# A nanobody against ribosomal protein uL18

The target, large ribosomal subunit protein uL18: MAAKRLTGRLRRKRRVRQKVQGTEGRPRLTVYRSLNHIYAQVINDRTGQTLAAASTLSKELQGKLKATGNSGAAQAVGELVAQKALERGIKKVVFDRNGFLYHGRIKKLAEAARQKGLEF

The starting nanobody: QVQLVESGGGMVQPGGSLRLSCAASGFTFSSYWISWVRRAPGKGPEWVSVISENGRFTSYADSVEGRFTISRDNAKNTLYLQMNSLKPEDTALYYCAREGNSESEKGKAYWGQGTQVTVSS

Computed backbone of the complex, before any changes:
Amino acid sequence: MAAKRLTGRLRRKRRVRQKVQGTEGRPRLTVYRSLNHIYAQVINDRTGQTLAAASTLSKELQGKLKATGNSGAAQAVGELVAQKALERGIKKVVFDRNGFLYHGRIKKLAEAARQKGLEF
Amino acid sequence: QVQLVESGGGMVQPGGSLRLSCAASGFTFSSYWISWVRRAPGKGPEWVSVISENGRFTSYADSVEGRFTISRDNAKNTLYLQMNSLKPEDTALYYCAREGNSESEKGKAYWGQGTQVTVSS
Repeated sequence: MAAKRLTGRLRRKRRVRQKVQGTEGRPRLTVYRSLNHIYAQVINDRTGQTLAAASTLSKELQGKLKATGNSGAAQAVGELVAQKALERGIKKVVFDRNGFLYHGRIKKLAEAARQKGLEF
Repeated sequence: QVQLVESGGGMVQPGGSLRLSCAASGFTFSSYWISWVRRAPGKGPEWVSVISENGRFTSYADSVEGRFTISRDNAKNTLYLQMNSLKPEDTALYYCAREGNSESEKGKAYWGQGTQVTVSS
């Protein structure tokens, strides 16, 4: 087995992974997580353009979060990225969890984005 | 001993370009997410950009999206910020910041001394 080690991520079981692709009509909502922060981007994969972005480092969230590494922060990021996407007329996206497990902060972010009006 | 040393700042006219560097030593550079942060006169710190360990993920503040490009060269232990279409509002002290990457480093941040960027006509 040609083993690859996870760098900076939790180890996960290897499996064949389908590539998640967005288009201009249905761009890709992708997420990344560092130890202290969570990031969300809505990307048109055809052009490489970032259409909306939010994170626990976003200026709009400065002073509004007690901590950046919890579910409350993830919820705020999900709401903010959804708000920005909707202001651009983007309602339907494909969700790319980017290899992270769908639980905890990633799940909270996605649920908040859906509640705000994004469809995926 | 963790060290981060920024360079490449200077005075430039609006619309100009600068490339900042951050030389890292005293830790395994390729294992850490690194950010650029700036502090304008009379203001608190403002996050500018972040890059993941392998450089595949980047993110930018809305105010610099499309104008600034973060990159890293892990073989040279160096972080870069290419700044194009500079505006007077970009005037600030720019520094790189290393985040913790384990539970024992949670809440810790390491900063350089910064490099001054001044954009004025």

The site centers on target strands bearing Tyr32, Ser34, His37, Tyr39 and Gln41, with Leu35 and Asn36 in a connecting loop. The binder's Trp33 (CDR1), Val50 and Phe57 (CDR2) cover the tyrosines, while its Glu99 (CDR3) hydrogen-bonds to target Ser34. Numbering is sequential along each chain, rather than by an antibody scheme.

All structures and binding effects here are model predictions, and experiments might show otherwise. Each design changes the baseline, the best binder so far.

## The contacts around target Tyr32 and Ser34

The first design changes tryptophan 33 to serine and glycine 100 to threonine, which is predicted to make the nanobody bind better. Trp33 lay against target Tyr32, Arg33, Ser34 and Tyr39, whereas the small serine reaches only Tyr32. In CDR3, Gly100 merely grazed the target loop, but Thr100 forms a backbone hydrogen bond to target Asn36. Binder Glu53 also gains a hydrogen bond to target Tyr32, although binder Arg56 approaches the like charge of target Arg17. The new polar contacts may outweigh the lost packing, but neither change can be credited alone. Both enter the baseline.

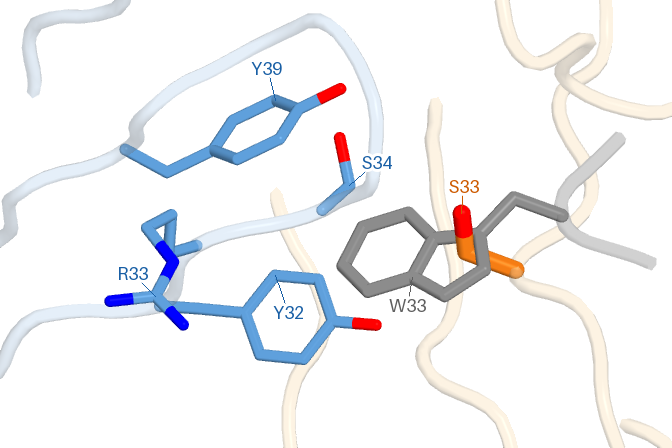
Tryptophan 33 to serine beside target Tyr32, Arg33, Ser34 and Tyr39, with the old side chain gray, the new one orange and target residues blue. Here and below, any dashes link polar atoms that lie close in one sampled model; the discussion ignores those that don't recur across predictions.

For the binder carrying serine 33 to phenylalanine, isoleucine 34 to methionine and glutamate 53 to lysine, predicted association is on par with the baseline. Phe33 extends the packing from target Tyr32 to Ser34, while Lys53 gives up the glutamate's hydrogen bond to that tyrosine. Binder position 34 makes no lasting contact in either form, and binder Arg56 is no longer close to target Arg17. Gains and losses may cancel, and the baseline stands.

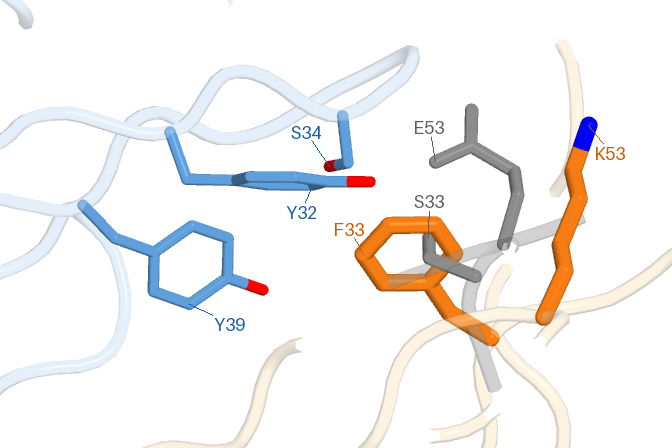
Serine 33 to phenylalanine and glutamate 53 to lysine, with target Tyr32, Ser34 and Tyr39.

With glutamate 53 to methionine, glutamate 99 to histidine and asparagine 101 to tyrosine in place, the target is predicted to be engaged far worse. In the baseline, the glutamates hydrogen-bond to target Tyr32 and Ser34 respectively, and Asn101 only brushes the target loop. The variant cannot be placed reliably, so its contacts are unknown. Removing the carboxylates is a plausible cause, and none of the changes is kept.

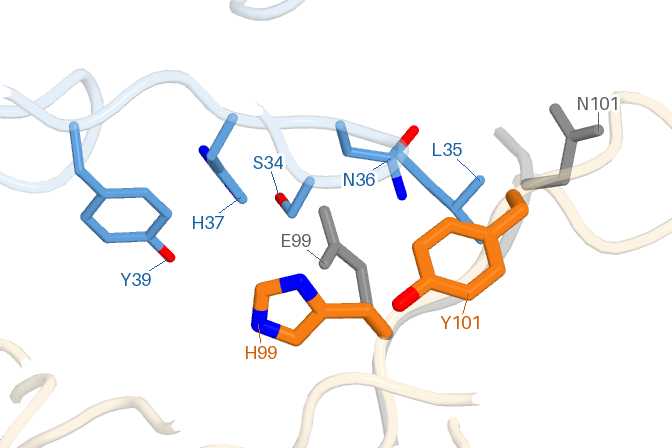
Glutamate 99 to histidine and asparagine 101 to tyrosine, laid onto the earlier pose beside target Ser34, Leu35, Asn36 and His37.

Once serine 52 is changed to threonine, the binder is expected to hold the target far more loosely. Ser52, in CDR2, rests against target Tyr32, and with threonine no dependable arrangement emerges. Threonine retains the hydroxyl but adds a methyl group close to the backbone, so the result suggests very little room here. Serine stays.

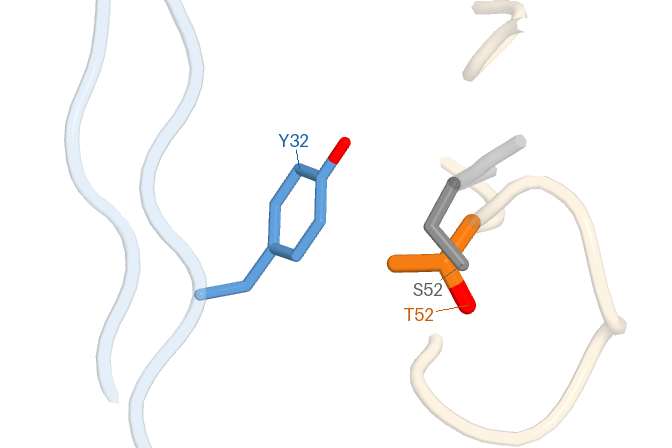
Serine 52 to threonine beside target Tyr32.

## The strand face and its margin

With valine 50 to phenylalanine, phenylalanine 57 to tryptophan and alanine 109 to phenylalanine applied, predicted binding is greatly enhanced. Val50 met only target Tyr39, while Phe50 also reaches Tyr32 and Ser34. Trp57 preserves the packing against target Tyr32, Tyr39 and Gln41 and adds Val31. In CDR3, Phe109 skims target His37, where alanine had no stable contact.

Nearby, binder Trp47 now meets target Tyr39, and binder Glu99 gains a hydrogen bond to target Asn36 and packing against His37, although binder Ser33 leaves target Tyr32. Larger rings probably cover this tyrosine-rich face more completely, but their contributions cannot be separated. All three changes are carried forward.

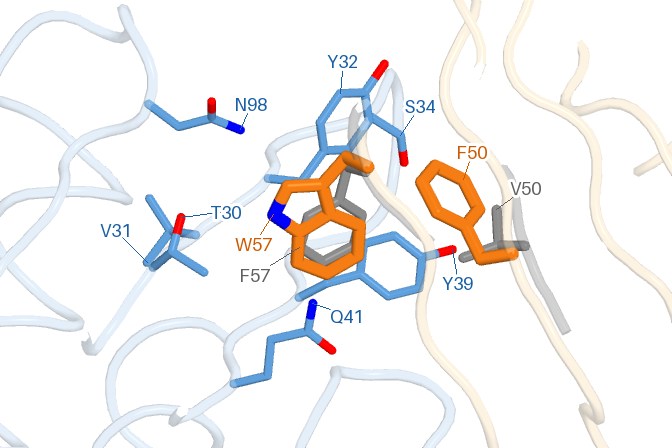
Phenylalanine 57 to tryptophan and valine 50 to phenylalanine, with target Val31, Tyr32, Ser34, Tyr39 and Gln41.

For arginine 56 to phenylalanine, computed affinity shows no real departure from the baseline. This CDR2 position now has no persistent contact with the target, whichever residue it holds. An aromatic ring seems to offer little without a surface to lie against, and arginine is retained.

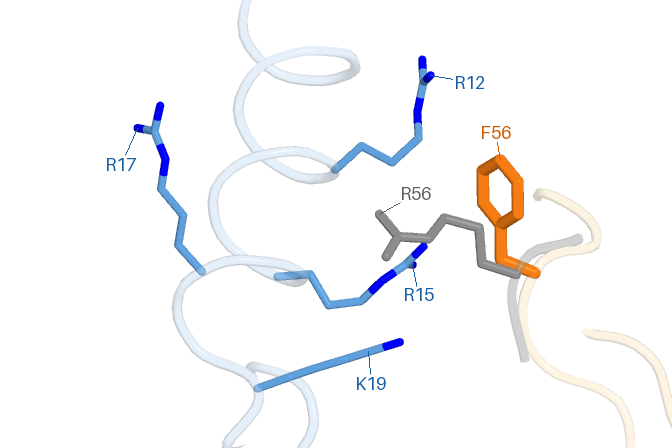
Arginine 56 to phenylalanine, with target Arg12, Arg15, Arg17 and Lys19.

## Polar side chains in CDR3 and CDR2

Changing glutamate 99 to methionine makes the nanobody bind far worse in the prediction. The baseline glutamate hydrogen-bonds to target Ser34 and Asn36, including the backbone of Asn36, and lies against Leu35, Asn36 and His37. Methionine has similar reach but cannot reproduce that polar network, and the model finds no convincing placement. This isolated change points to the carboxylate as the important feature, and Glu99 remains.

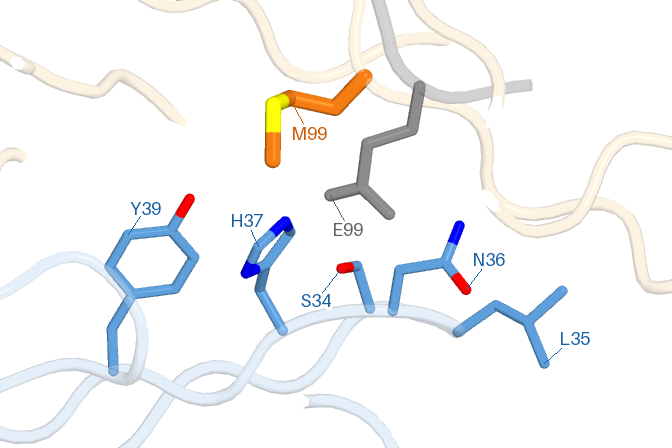
Glutamate 99 to methionine beside target Ser34, Leu35, Asn36 and His37.

For the binder carrying glutamate 99 to arginine, modelled association is strongly disfavored relative to the baseline. Again the bound geometry is uncertain. Arginine is polar, but it is longer, positive and a hydrogen-bond donor, whereas glutamate accepts bonds from target Ser34 and Asn36. Polarity alone appears insufficient, and the change is dropped.

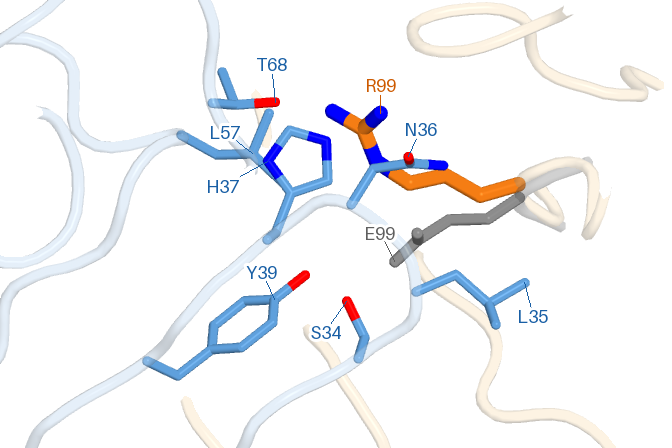
Glutamate 99 to arginine, laid onto the earlier pose beside target Ser34, Leu35, Asn36 and His37.

With serine 52 to tryptophan and serine 59 to isoleucine in place, predicted engagement is far poorer than the baseline's. Ser52 sat against target Tyr32, and Ser59 lightly touched target Tyr39 and Gln41. No trustworthy complex shows what their replacements do. Crowding at position 52 would agree with the threonine result, though isoleucine may contribute. Both serines are kept.

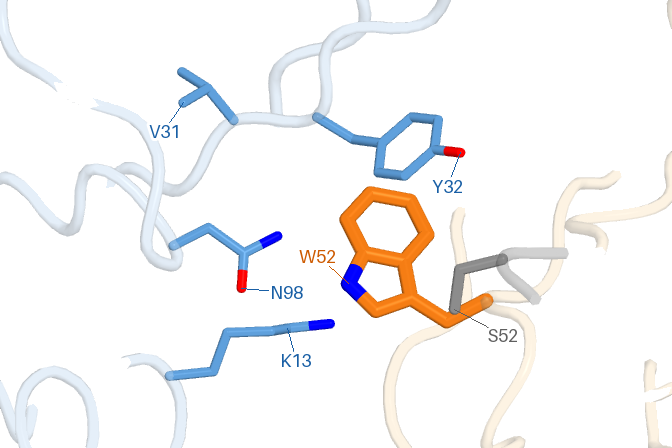
Serine 52 to tryptophan, with target Lys13, Val31, Tyr32 and Asn98.

## The outer part of CDR3

Once glutamate 105 is changed to arginine, the binder is predicted to hold the target much more tightly. Neither side chain makes a sustained target contact. Elsewhere, binder Asn101 settles against target Leu35, and binder Glu99 loses its packing against target His37. These small shifts do not explain so large a gain. The charge reversal might alter the loop's shape or longer-range electrostatics, but that is conjecture. Arg105 joins the baseline.

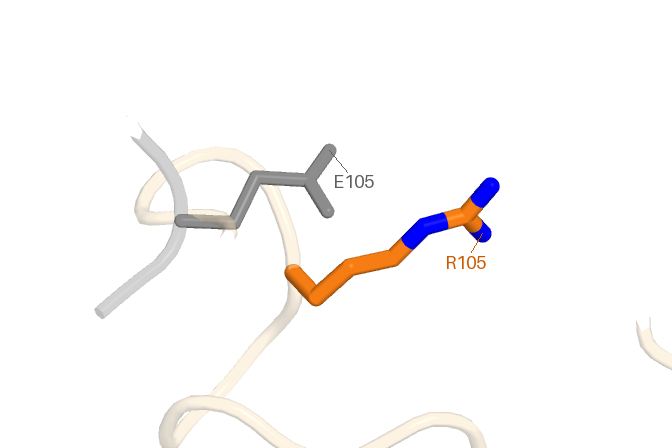
Glutamate 105 to arginine, with the old binder laid onto the new pose and no target residue close enough to draw.

With asparagine 101 to aspartate, lysine 108 to leucine and phenylalanine 109 to methionine applied, binding is expected to be sharply reduced. Asp101 only grazes target Leu35, where asparagine packed, and Leu108 loses the lysine's faint contact with target Asn36. Met109, like phenylalanine, brushes target His37 and Leu57. Binder Glu99 actually gains contacts along target Leu35 to His37, so the picture is mixed. A charge beside the nonpolar leucine may be costly, but no change is isolated and none is adopted.

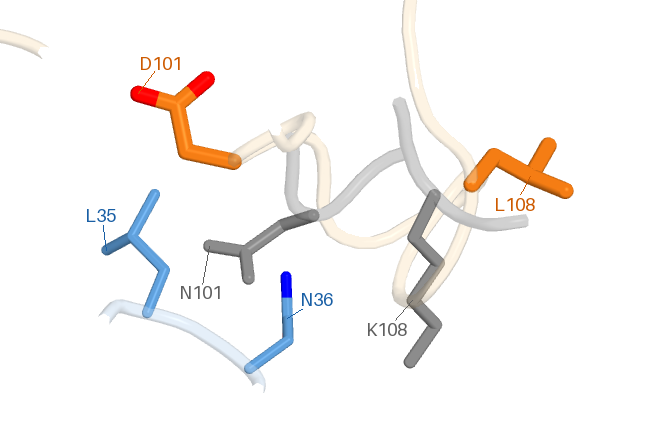
Asparagine 101 to aspartate and lysine 108 to leucine, with target Leu35 and Asn36.

## From the target loop to Tyr39 and Gln41

For threonine 58 to serine with glutamate 99 to aspartate, computed affinity declines steeply from the baseline. Ser58 preserves the backbone hydrogen bond to target Gln41. Asp99, however, loses the glutamate's hydrogen bonds and scarcely reaches target Ser34, Asn36 and His37. Binder Trp47 and Phe50 also lose contact with target Tyr39 and Ser34, respectively. Aspartate has the same charge but is one methylene shorter, which suggests that reach matters too. The baseline is unchanged.

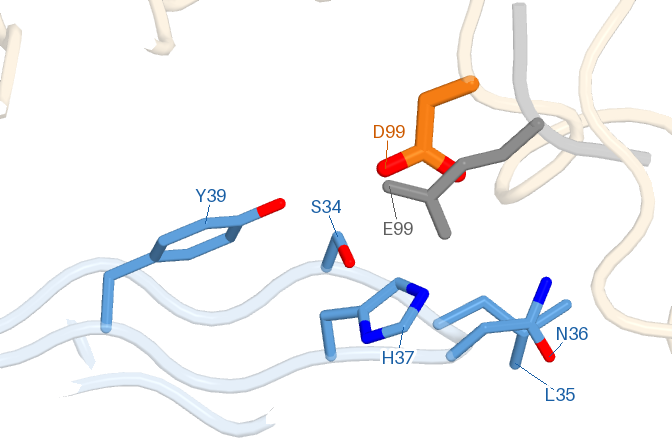
Glutamate 99 to aspartate beside target Ser34, Leu35, Asn36 and His37.

Changing serine 59 to threonine and phenylalanine 109 to isoleucine is predicted to make the nanobody bind much worse. Thr59 turns a glancing contact into packing against target Tyr39 and a hydrogen bond to Gln41, and other binder residues gain contacts with target Thr30, Thr50 and Lys59. Yet Ile109 loses touch with the target, and binder Glu99 loses its hold on target Leu35 and the Asn36 backbone. Gains elsewhere apparently fail to repay losses around the loop, and both changes are set aside.

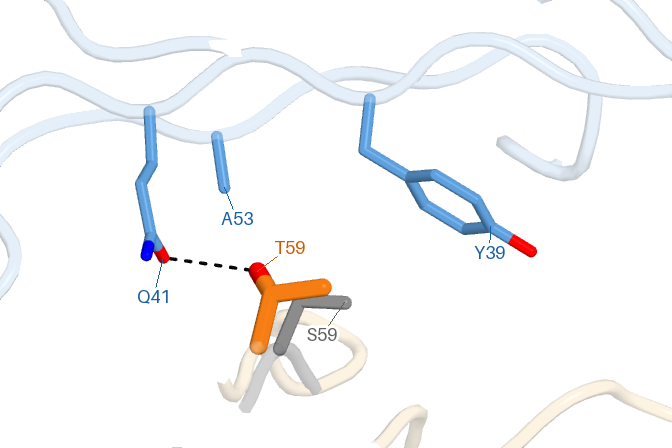
Serine 59 to threonine, with target Tyr39, Gln41 and Ala53.

For the binder carrying serine 35 to asparagine and phenylalanine 109 to threonine, predicted association is heavily disfavored. In CDR1, Asn35 skims target Tyr39, as serine did, and also Leu57. Thr109 lacks the ring's light contact with target His37 and Leu57. Binder Trp47, Phe50 and Glu99 lose packing against target Tyr39, Ser34 and Leu35, respectively. Either change might disturb how these residues are seated, and neither is kept.

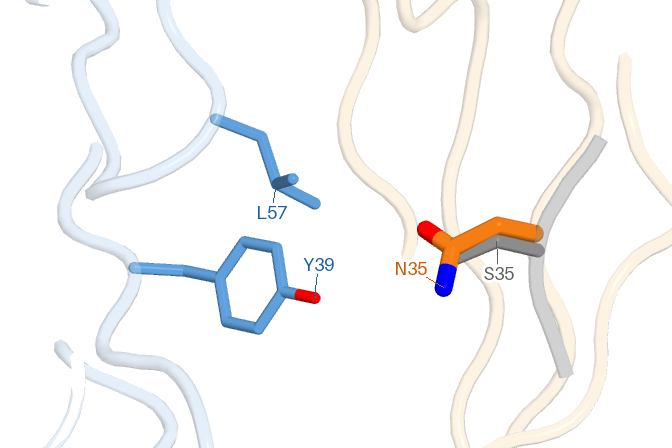
Serine 35 to asparagine beside target Tyr39 and Leu57.

With glutamate 99 to leucine and lysine 108 to glutamine in place, modelled engagement is far worse than the baseline's. No reliable bound arrangement is found. Lys108 only brushed target Asn36, so the likelier cause is leucine's inability to replace the glutamate's hydrogen bonds to target Ser34 and Asn36. The baseline holds.

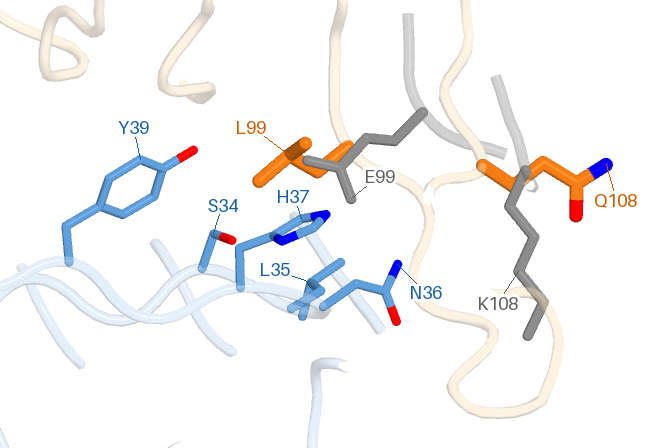
Glutamate 99 to leucine and lysine 108 to glutamine, with target Ser34, Leu35, Asn36 and His37.

## The interface as a whole

The best design overall: QVQLVESGGGMVQPGGSLRLSCAASGFTFSSYSISWVRRAPGKGPEWVSFISENGRWTSYADSVEGRFTISRDNAKNTLYLQMNSLKPEDTALYYCARETNSESRKGKFYWGQGTQVTVSS

It carries Ser33, Phe50, Trp57, Thr100, Arg105 and Phe109, and is predicted to bind far better than the starting nanobody.

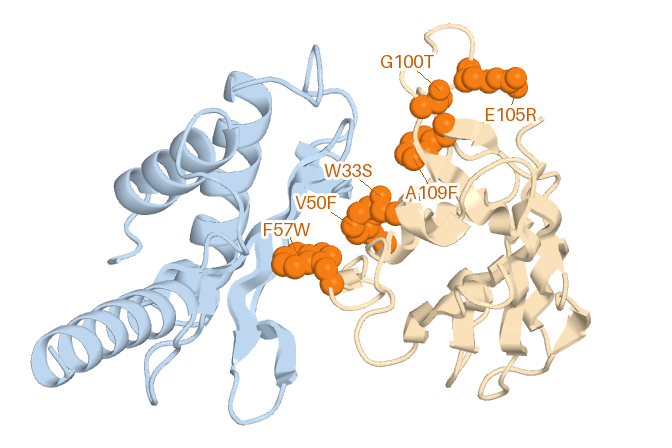
The final complex, with the target pale blue, the binder pale orange and side chains that differ from the start as orange spheres.

The predictions favor broad aromatic cover of the target's Tyr32 and Tyr39 face, supplied by binder Trp47, Phe50 and Trp57. Beside these rings, a small Ser52 and a hydrogen-bonding Glu53 meet target Tyr32. At the target loop, they favor glutamate at binder position 99, apparently for both its acceptor groups and its length, with neutral Asn101 against target Leu35. Backbone hydrogen bonds from binder positions 58 and 100 support this core, and framework Glu46 and Asp62 form salt bridges with target Lys59 and Lys84.

Binder Arg105 is favored for reasons the contacts leave open. Phe109 seems worth retaining, although it is never changed alone. The predictions argue against enlarging Ser52, replacing Glu99 even with aspartate, or adding contacts elsewhere at the expense of those with the target loop.